# A nanobody against a Rhodospirillales plasmid stabilization protein

The starting design was a nanobody (VHH) that sat across a helix and a neighbouring strand of its target, a plasmid stabilization protein from Rhodospirillales.

Target sequence: MKQLSAMPRADATRLLDRLEEIALAPEVQHPNVLPLVGTPGSFRVRQGDWRAVFSIEEGDVVVERVAHRREVYR

Starting design: DVQLVESGGGLVQPGGSLRLSCAASGRTFSLFAMGWFRQAPGKEREFIGAIWPSYRVKYYALSEKGRFTISRDNSKNTLYLQMNSLRPEDTAVYYCAAGEKFGFFSPGGYDYWGQGTLVTVSS

The two are predicted to dock like this:
């Protein structure tokens, strides 16, 4: 995972808005959200050039990591 | 526009627990991302974790793996940091901060800061 410097403001806002949408309705299927293979309860979401890995813990979205798209696939 | 006041710091033994509070006044903190940071003497300010306006999206620094929990109480406009299994290296001044949803791992992403509350974990 890339050591985190500040994300561009627009990217951070869009990713966080997306995570908040997921948290408000975690049982609903969300676009670009996929479960992680082999890791029950963990998911990944794509928003623009950024990826977040998160889990659902008692109804809360707990973000585990955030990375740029290129770093995740390299 | 927003004032933040931390409380709940003090002296605690290793292995103990402590709950810090951050009271917000002015604009409600429900409009901002809220974060906890700490700074030990001679060190840079360290990110602990953040909670977003819905209060259901949270992030924690990997070093705090399962020991710390961020929460909030809407009725009191108060942010909490529950700290368990405390160690001497947790000794620091703890700060709460509020800001927009960008740069959420960096102090530069937060516009408002409290004065800090000292936590001392005796060895």
């Amino acid at each position: 995972m890339k050591q985190l410097s500040a994300m561009p403001r627009a990217d951070a806002t869009r990713l966080l808005d997306r995570l908040e949408e997921i948290a408000l309705a975690p049982e609903v299927q969300h676009p670009n959200v996929l479960p992680l293979v082999g890791t029950p309860g963990s998911f990944r979401v794509r928003q623009g050039d950024w990826r977040a890995v998160f889990s659902i813990e008692e109804g809360d979205v707990v973000v585990e990591r955030v990375a740029h798209r290129r770093e995740v696939y390299r | 526009d927003v004032q933040l006041v931390e409380s709940g710091g003090g002296l605690v033994q290793p292995g103990g627990s402590l709950r810090l509070s951050c009271a917000a006044s002015g604009r409600t903190f429900s409009l901002f991302a809220m974060g906890w940071f700490r700074q030990a003497p001679g060190k840079e300010r360290e990110f602990i974790g953040a909670i977003w306006p819905s209060y259901r999206v949270k992030y924690y620094a990997l070093s705090e793996k399962g020991r710390f929990t961020i929460s909030r109480d809407n009725s009191k406009n108060t942010l909490y940091l529950q700290m368990n299994s405390l160690r001497p290296e947790d000794t620091a001044v703890y700060y709460c901060a509020a800001g927009e949803k960008f740069g959420f791992f960096s102090p530069g992403g937060y516009d408002y800061w409290g004065q800090g509350t000292l936590v001392t974990v005796s060895s």

All structures and binding effects described here were computed rather than measured. Numbering runs sequentially along each chain and follows no antibody scheme.

The binder's CDR2 lay along the strand, where R56 and K58 formed backbone hydrogen bonds with target V61, and K58 also with target V63. Binder W52, S54 and V57 faced the helix. From CDR3, K101 reached the helix's acidic side chains, while F102, F104 and F105 rested on the surface nearby. Each candidate was made from the best design so far, called the parent.

## The CDR3 aromatics and the CDR2 strand

The first candidate carried F102A/F104H, replacing rings that had rested on target R9 and L16, respectively. Predicted affinity after the edits stood about level with that of the parent. A102 only grazed target L16, and H104 only grazed target S5, which suggested that neither phenylalanine was an essential anchor. The parent stayed unchanged, as it did after every tie or loss.

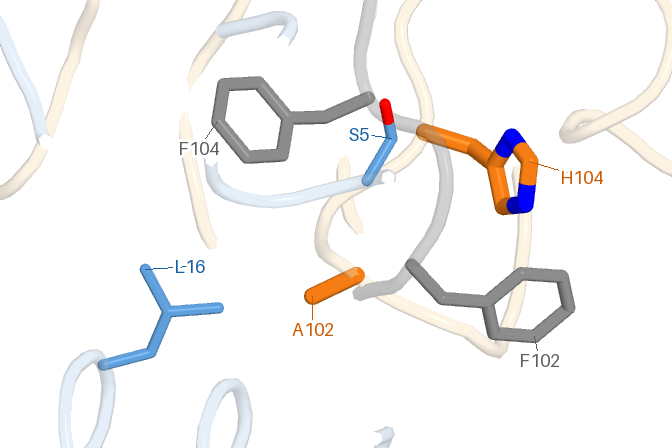
F102A/F104H near target S5 and L16, with the old binder laid onto the new pose; old side chains are gray, new ones orange and target residues blue. Dashes in these pictures mark polar contacts in a single prediction; the discussion ignores those that don't recur across predictions.

V57W put a large indole in place of a valine that had touched target L19 and E20. Once it was introduced, the modelled interaction weakened. The candidate could not be placed reliably on the target, so its contacts were unknown. Tryptophan was probably too bulky for the space between helix and strand.

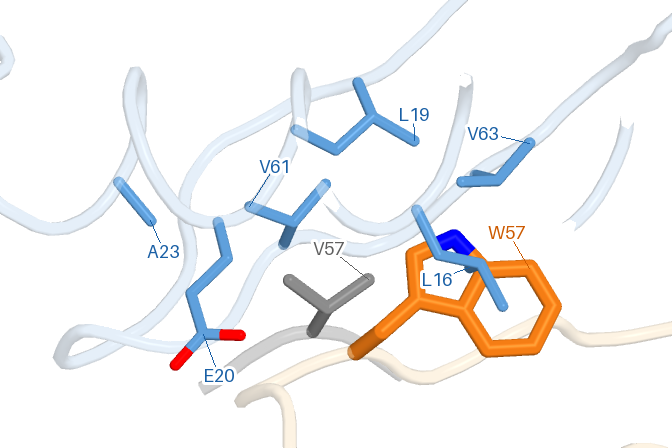
V57W among target L16, L19, E20 and V61.

R56G/K58W changed two basic residues that had each formed a salt bridge with target D60 and paired with the strand's backbone. R56 had also leaned on target A23. The computed effect on binding was negative, and no dependable pose emerged. Lost charge pairing, glycine's flexibility or tryptophan's bulk could each have disturbed the strand, and this candidate could not separate them.

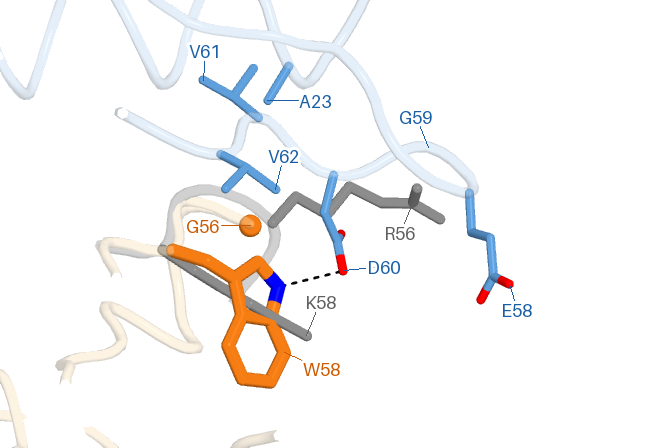
R56G/K58W beside target A23, D60, V61 and V62.

F104Q exchanged the ring lying on target L16 for a polar amide. Expected affinity remained close to the parent's. Q104 found no lasting partner, binder F102 moved from target R9 to L16, and binder Y59 gained contact with target M1. Binder K101 lost its salt bridges to target D17 and E20. CDR3 seemed able to rearrange at little cost.

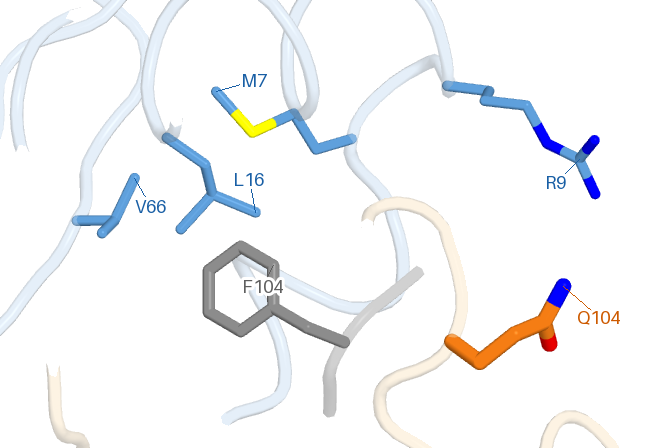
F104Q with target M7, R9, L16 and V66.

## The acidic helix face and the strand edge

In S54K/K101S, the serine had touched target E20 and the lysine had bridged to target D17 and E20. With both edits in place, the predicted interaction persisted essentially unaltered. Neither new residue held a steady contact. Binder Y55 settled on target E20, binder R56 shifted its packing from target A23 to D60, and binder F102 and F104 left target R9 and L16. The lysine's salt bridges appeared dispensable, although the new contacts may have compensated.

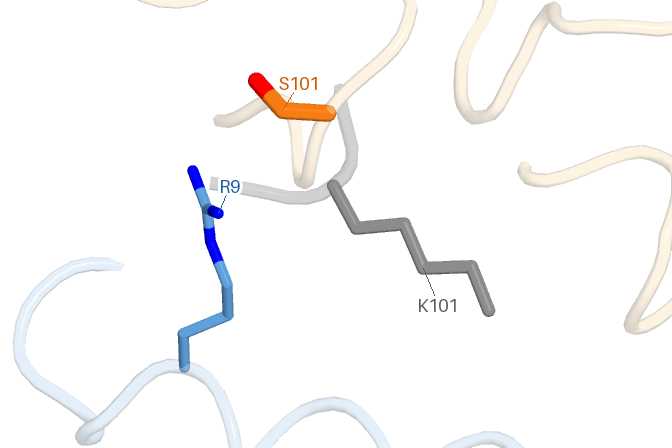
K101S and target R9, with the old binder laid onto the new pose.

Y59D placed a carboxylate where a tyrosine had covered target V63. Its effect on modelled binding was negative. The resulting pose was uncertain, but aspartate would be a poor cover for a hydrophobic valine, and its charge may have been unwelcome along a strand bearing target D60 and E64.

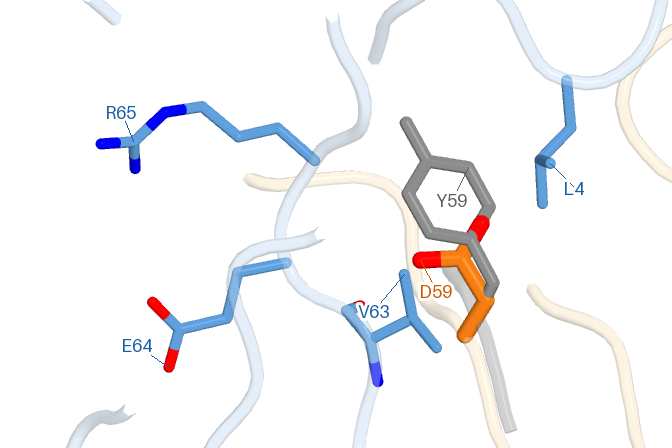
Y59D near target L4, V63, E64 and R65.

S54E/K101Y again replaced the serine beside target E20 and the lysine paired with target D17 and E20. Predicted affinity stood below that of the parent, with no well-defined binding geometry. Adding an acid while removing a base plausibly caused repulsion at this acidic face, whereas S54K/K101S had preserved the net charge. The tyrosine's bulk could also have contributed.

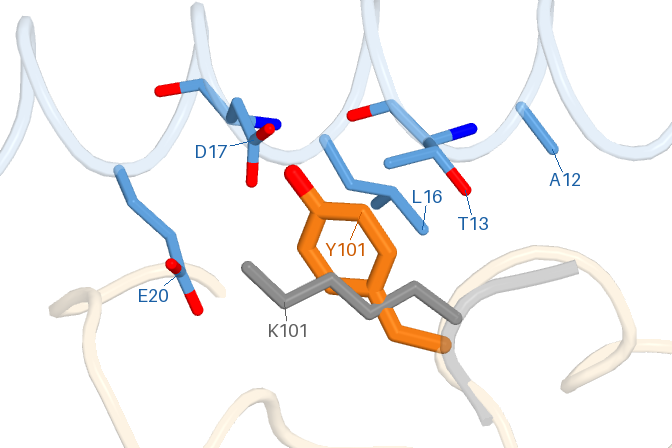
K101Y near target T13, L16, D17 and E20, with the variant laid onto the earlier design's pose.

R56K altered the residue that had touched target A23, bridged to D60 and bonded to the backbone of V61. Once it was introduced, the computed interaction remained much the same. K56 kept the contacts with target A23 and V61 but lacked the salt bridge. A long, flexible, basic side chain apparently sufficed without that particular ion pair.

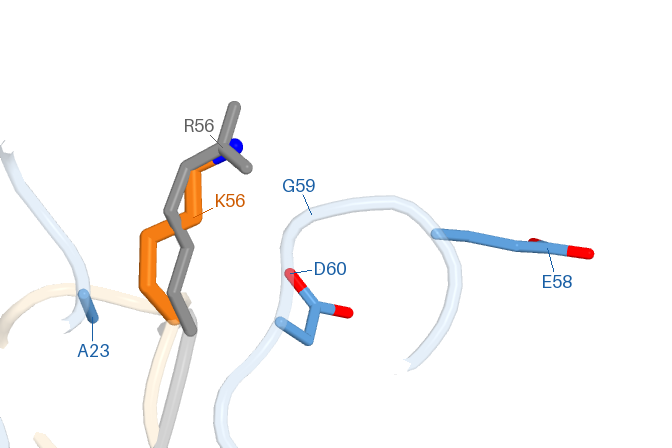
R56K beside target A23, E58, G59 and D60.

K58H replaced the lysine that had lain against target D60 in a salt bridge, its backbone paired with target V61 and V63. The predicted effect on binding was negative, and the binder's placement became unclear. Histidine is shorter and mostly uncharged, so it probably could not stand in for lysine opposite the aspartate. That reading also fitted R56G/K58W.

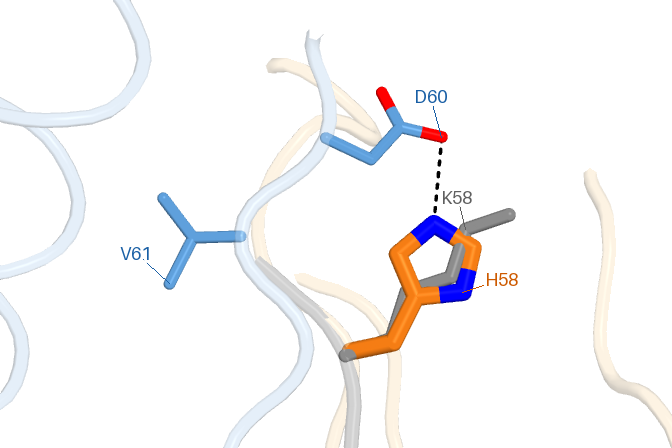
K58H with target D60 and V61.

## CDR3 and the target's N-terminal region

F104E introduced an acid in place of the ring on target L16. Modelled affinity stood roughly level with the parent's. E104 lay against target S5, while binder W52 gained contact with target L4 and binder F102 with target A12. With histidine, glutamine and glutamate all tolerated, position 104 seemed to lie at a forgiving rim.

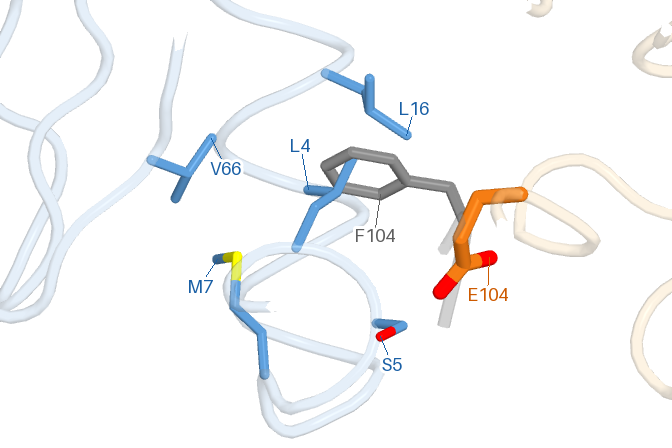
F104E among target L4, S5, M7, L16 and V66.

F105I substituted a branched aliphatic side chain for the ring touching target L4 and V66. The expected interaction persisted with little change. I105 met target S5, and binder F102 picked up target A12 and L16. Meanwhile binder K101 lost its salt bridges and F104 left target L16. The loop seemed to have traded one set of contacts for another of similar worth.

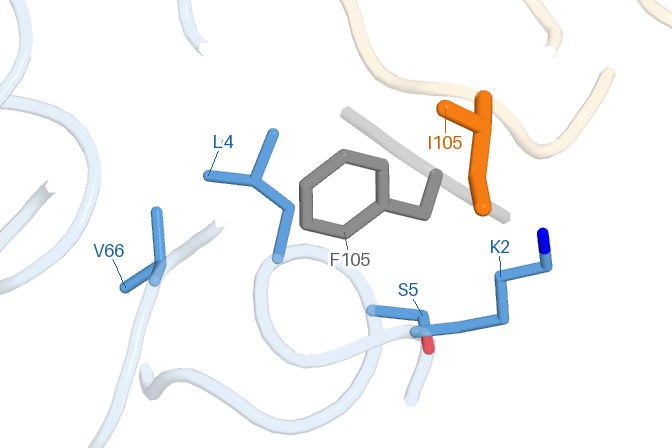
F105I near target K2, L4, S5 and V66.

## Along the helix and between helix and strand

V57L lengthened by one carbon the side chain resting on target L19 and E20. Its computed effect on binding was positive, and the candidate became the parent. L57 kept those contacts and also reached target V61, spanning helix and strand. This fuller hydrophobic packing probably outweighed the losses at target E20, which no longer packed against binder S54 or formed a salt bridge with binder K101.

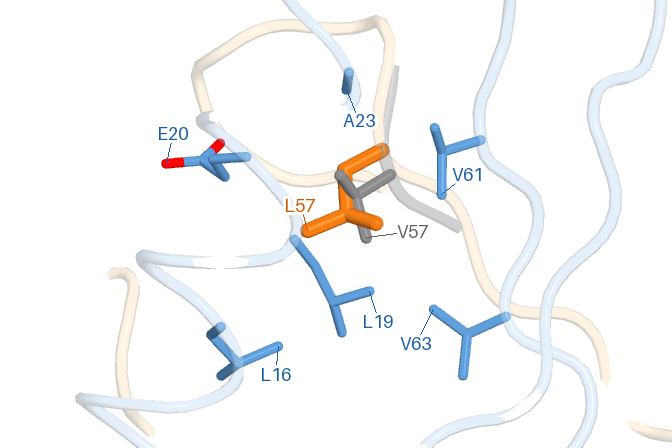
V57L among target L16, L19, E20, V61 and V63.

S54L replaced a serine that, in the new parent, still hydrogen-bonded to target E20 through both backbone and side chain. Predicted affinity stood below the parent's, and no trustworthy pose was found. Because lysine had been tolerated here in an earlier pair of edits, size or loss of the hydroxyl was an incomplete explanation. A branched, wholly nonpolar group may have been especially ill suited to the neighbouring carboxylate.

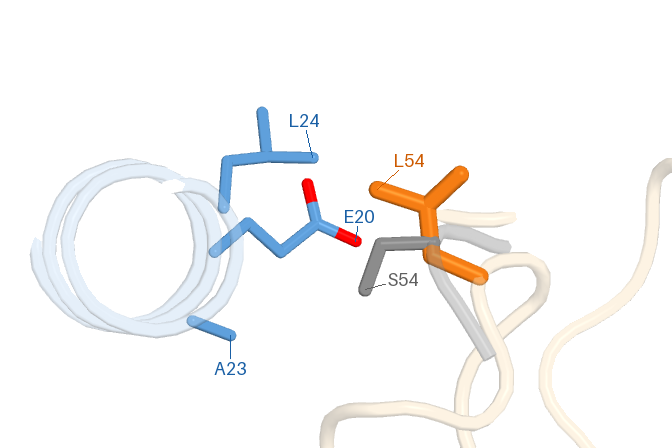
S54L beside target E20, A23 and L24.

R56F put an aromatic ring where arginine had touched target A23 and bonded to the backbone of target V61. Once it was introduced, the modelled interaction weakened, leaving the contacts unresolved. Given the tolerance for lysine, the position probably preferred flexibility or a positive charge near the acidic start of the target strand.

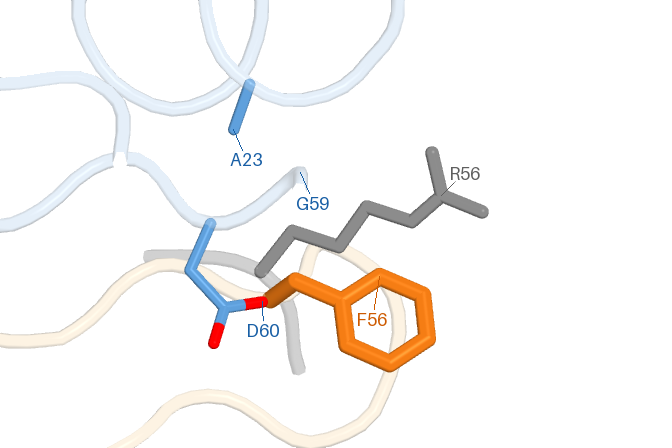
R56F with target A23, G59 and D60.

W52S/F102G removed two rings: the tryptophan had rested on target L16, and the phenylalanine had only brushed target R9, T13 and L16. The predicted effect on binding was strongly positive, and both edits passed into the parent. S52 formed a hydrogen bond with target E20, and the backbone of G102 formed one with target T13. Binder K101 now lay against target L16, and binder F105 against target L15. Smaller residues likely let both loops settle closer to the helix, although neither edit was tested alone.

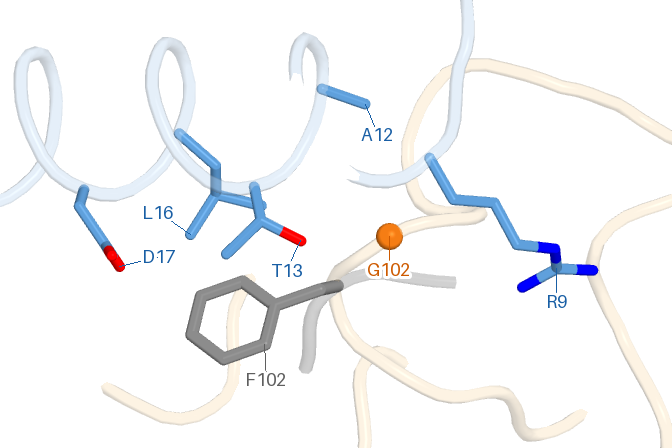
F102G near target R9, A12, T13, L16 and D17.

K101V changed the lysine that had lain on target L16 and bridged to target D17. Computed affinity stood about level with that of the parent. V101 scarcely reached target L16, binder G102 lost its bond to target T13, and binder Y59 gained contact with target L4. The contacts did not readily explain the tie, but the lysine again appeared optional.

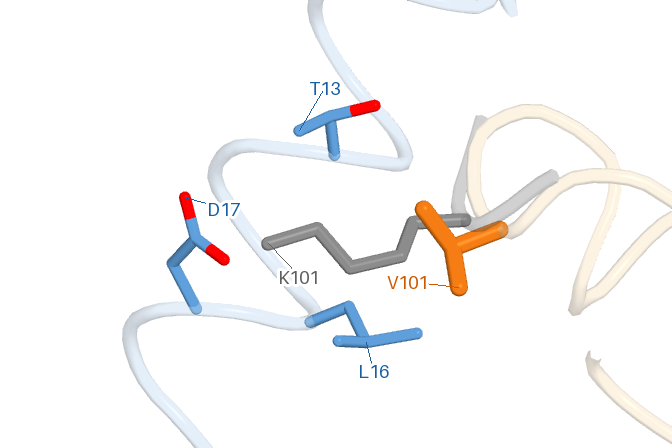
K101V beside target T13, L16 and D17.

P53R/R56Y replaced a proline in faint contact with target E20 and an arginine that had touched target L24 and paired with the backbone of target V61. With these edits, the predicted interaction weakened greatly. R53 found no stable partner, and Y56 kept only the backbone bond. Binder G102 lost its bond to target T13, although binder Y59 and F105 gained contact with target L4, and F105 also with target L16. Removing proline may have loosened CDR2, and an aromatic residue at 56 had already fared poorly, but the share of each edit was unknown.

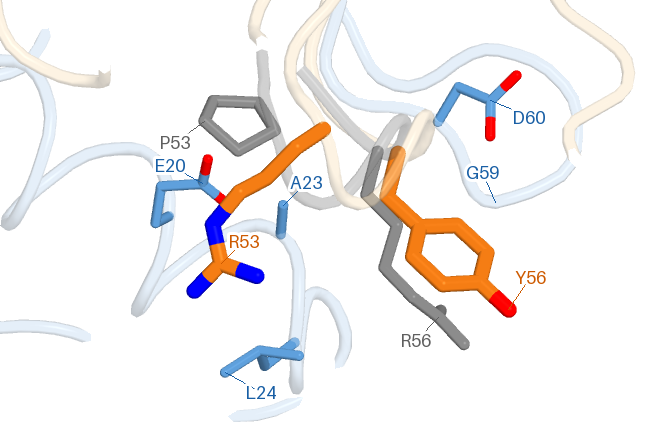
P53R/R56Y near target E20, A23, L24 and D60.

L57V restored valine where leucine had been touching target L16, L19, E20 and V61. The effect on modelled binding was positive, and the edit was kept. V57 touched the same residues, so the contacts alone did not explain the gain. Leucine had been favored while the binder still carried W52 and F102. After their replacement, a closer approach may have left a space better fitted to valine.

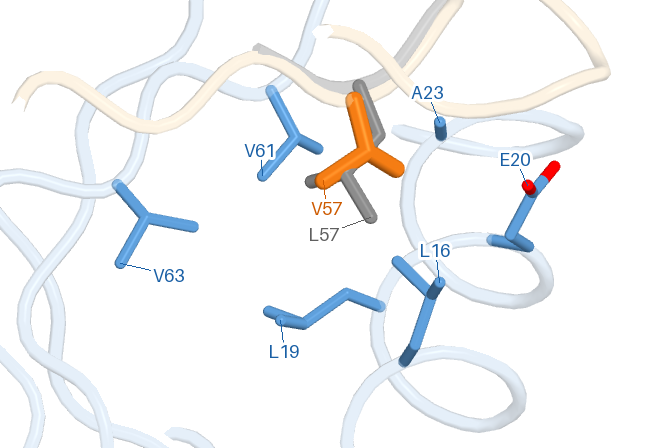
L57V among target L16, L19, E20, V61 and V63.

## The interface as a whole

The best design overall differed from the start only by W52S/F102G, since position 57 had returned to valine. It was predicted to bind far better than the start, with a confidently modelled interface.

Final design: DVQLVESGGGLVQPGGSLRLSCAASGRTFSLFAMGWFRQAPGKEREFIGAISPSYRVKYYALSEKGRFTISRDNSKNTLYLQMNSLRPEDTAVYYCAAGEKGGFFSPGGYDYWGQGTLVTVSS

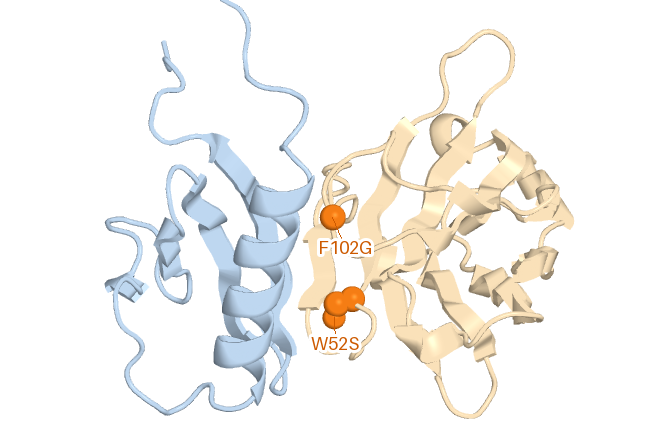
The whole final complex, with the target pale blue, the binder pale orange and the side chains that differ from the start shown as orange spheres.

The predictions favored a binder whose residues 56 to 60 ran along the target strand, pairing with the backbone of target V61 and V63. Within that binder segment, they favored arginine or lysine at 56, lysine at 58 opposite target D60, and tyrosine at 59 over target V63. Position 57 called for a modest aliphatic side chain between helix and strand, with valine preferred in the final setting.

Against the helix, the predictions favored serine at binder position 52 together with glycine at 102, hydrogen-bonded to target E20 and T13, while binder S54 also bonded to target E20. Binder positions 101, 104 and 105 covered the hydrophobic surface around target L15 and L16 but accepted substitutions in the parents tested.

The changes to avoid in the binder, by the same predictions, were aromatic residues at 56 or 57, histidine at 58, aspartate at 59 and leucine at 54. The pairs R56G/K58W, S54E/K101Y and especially P53R/R56Y were also disfavored.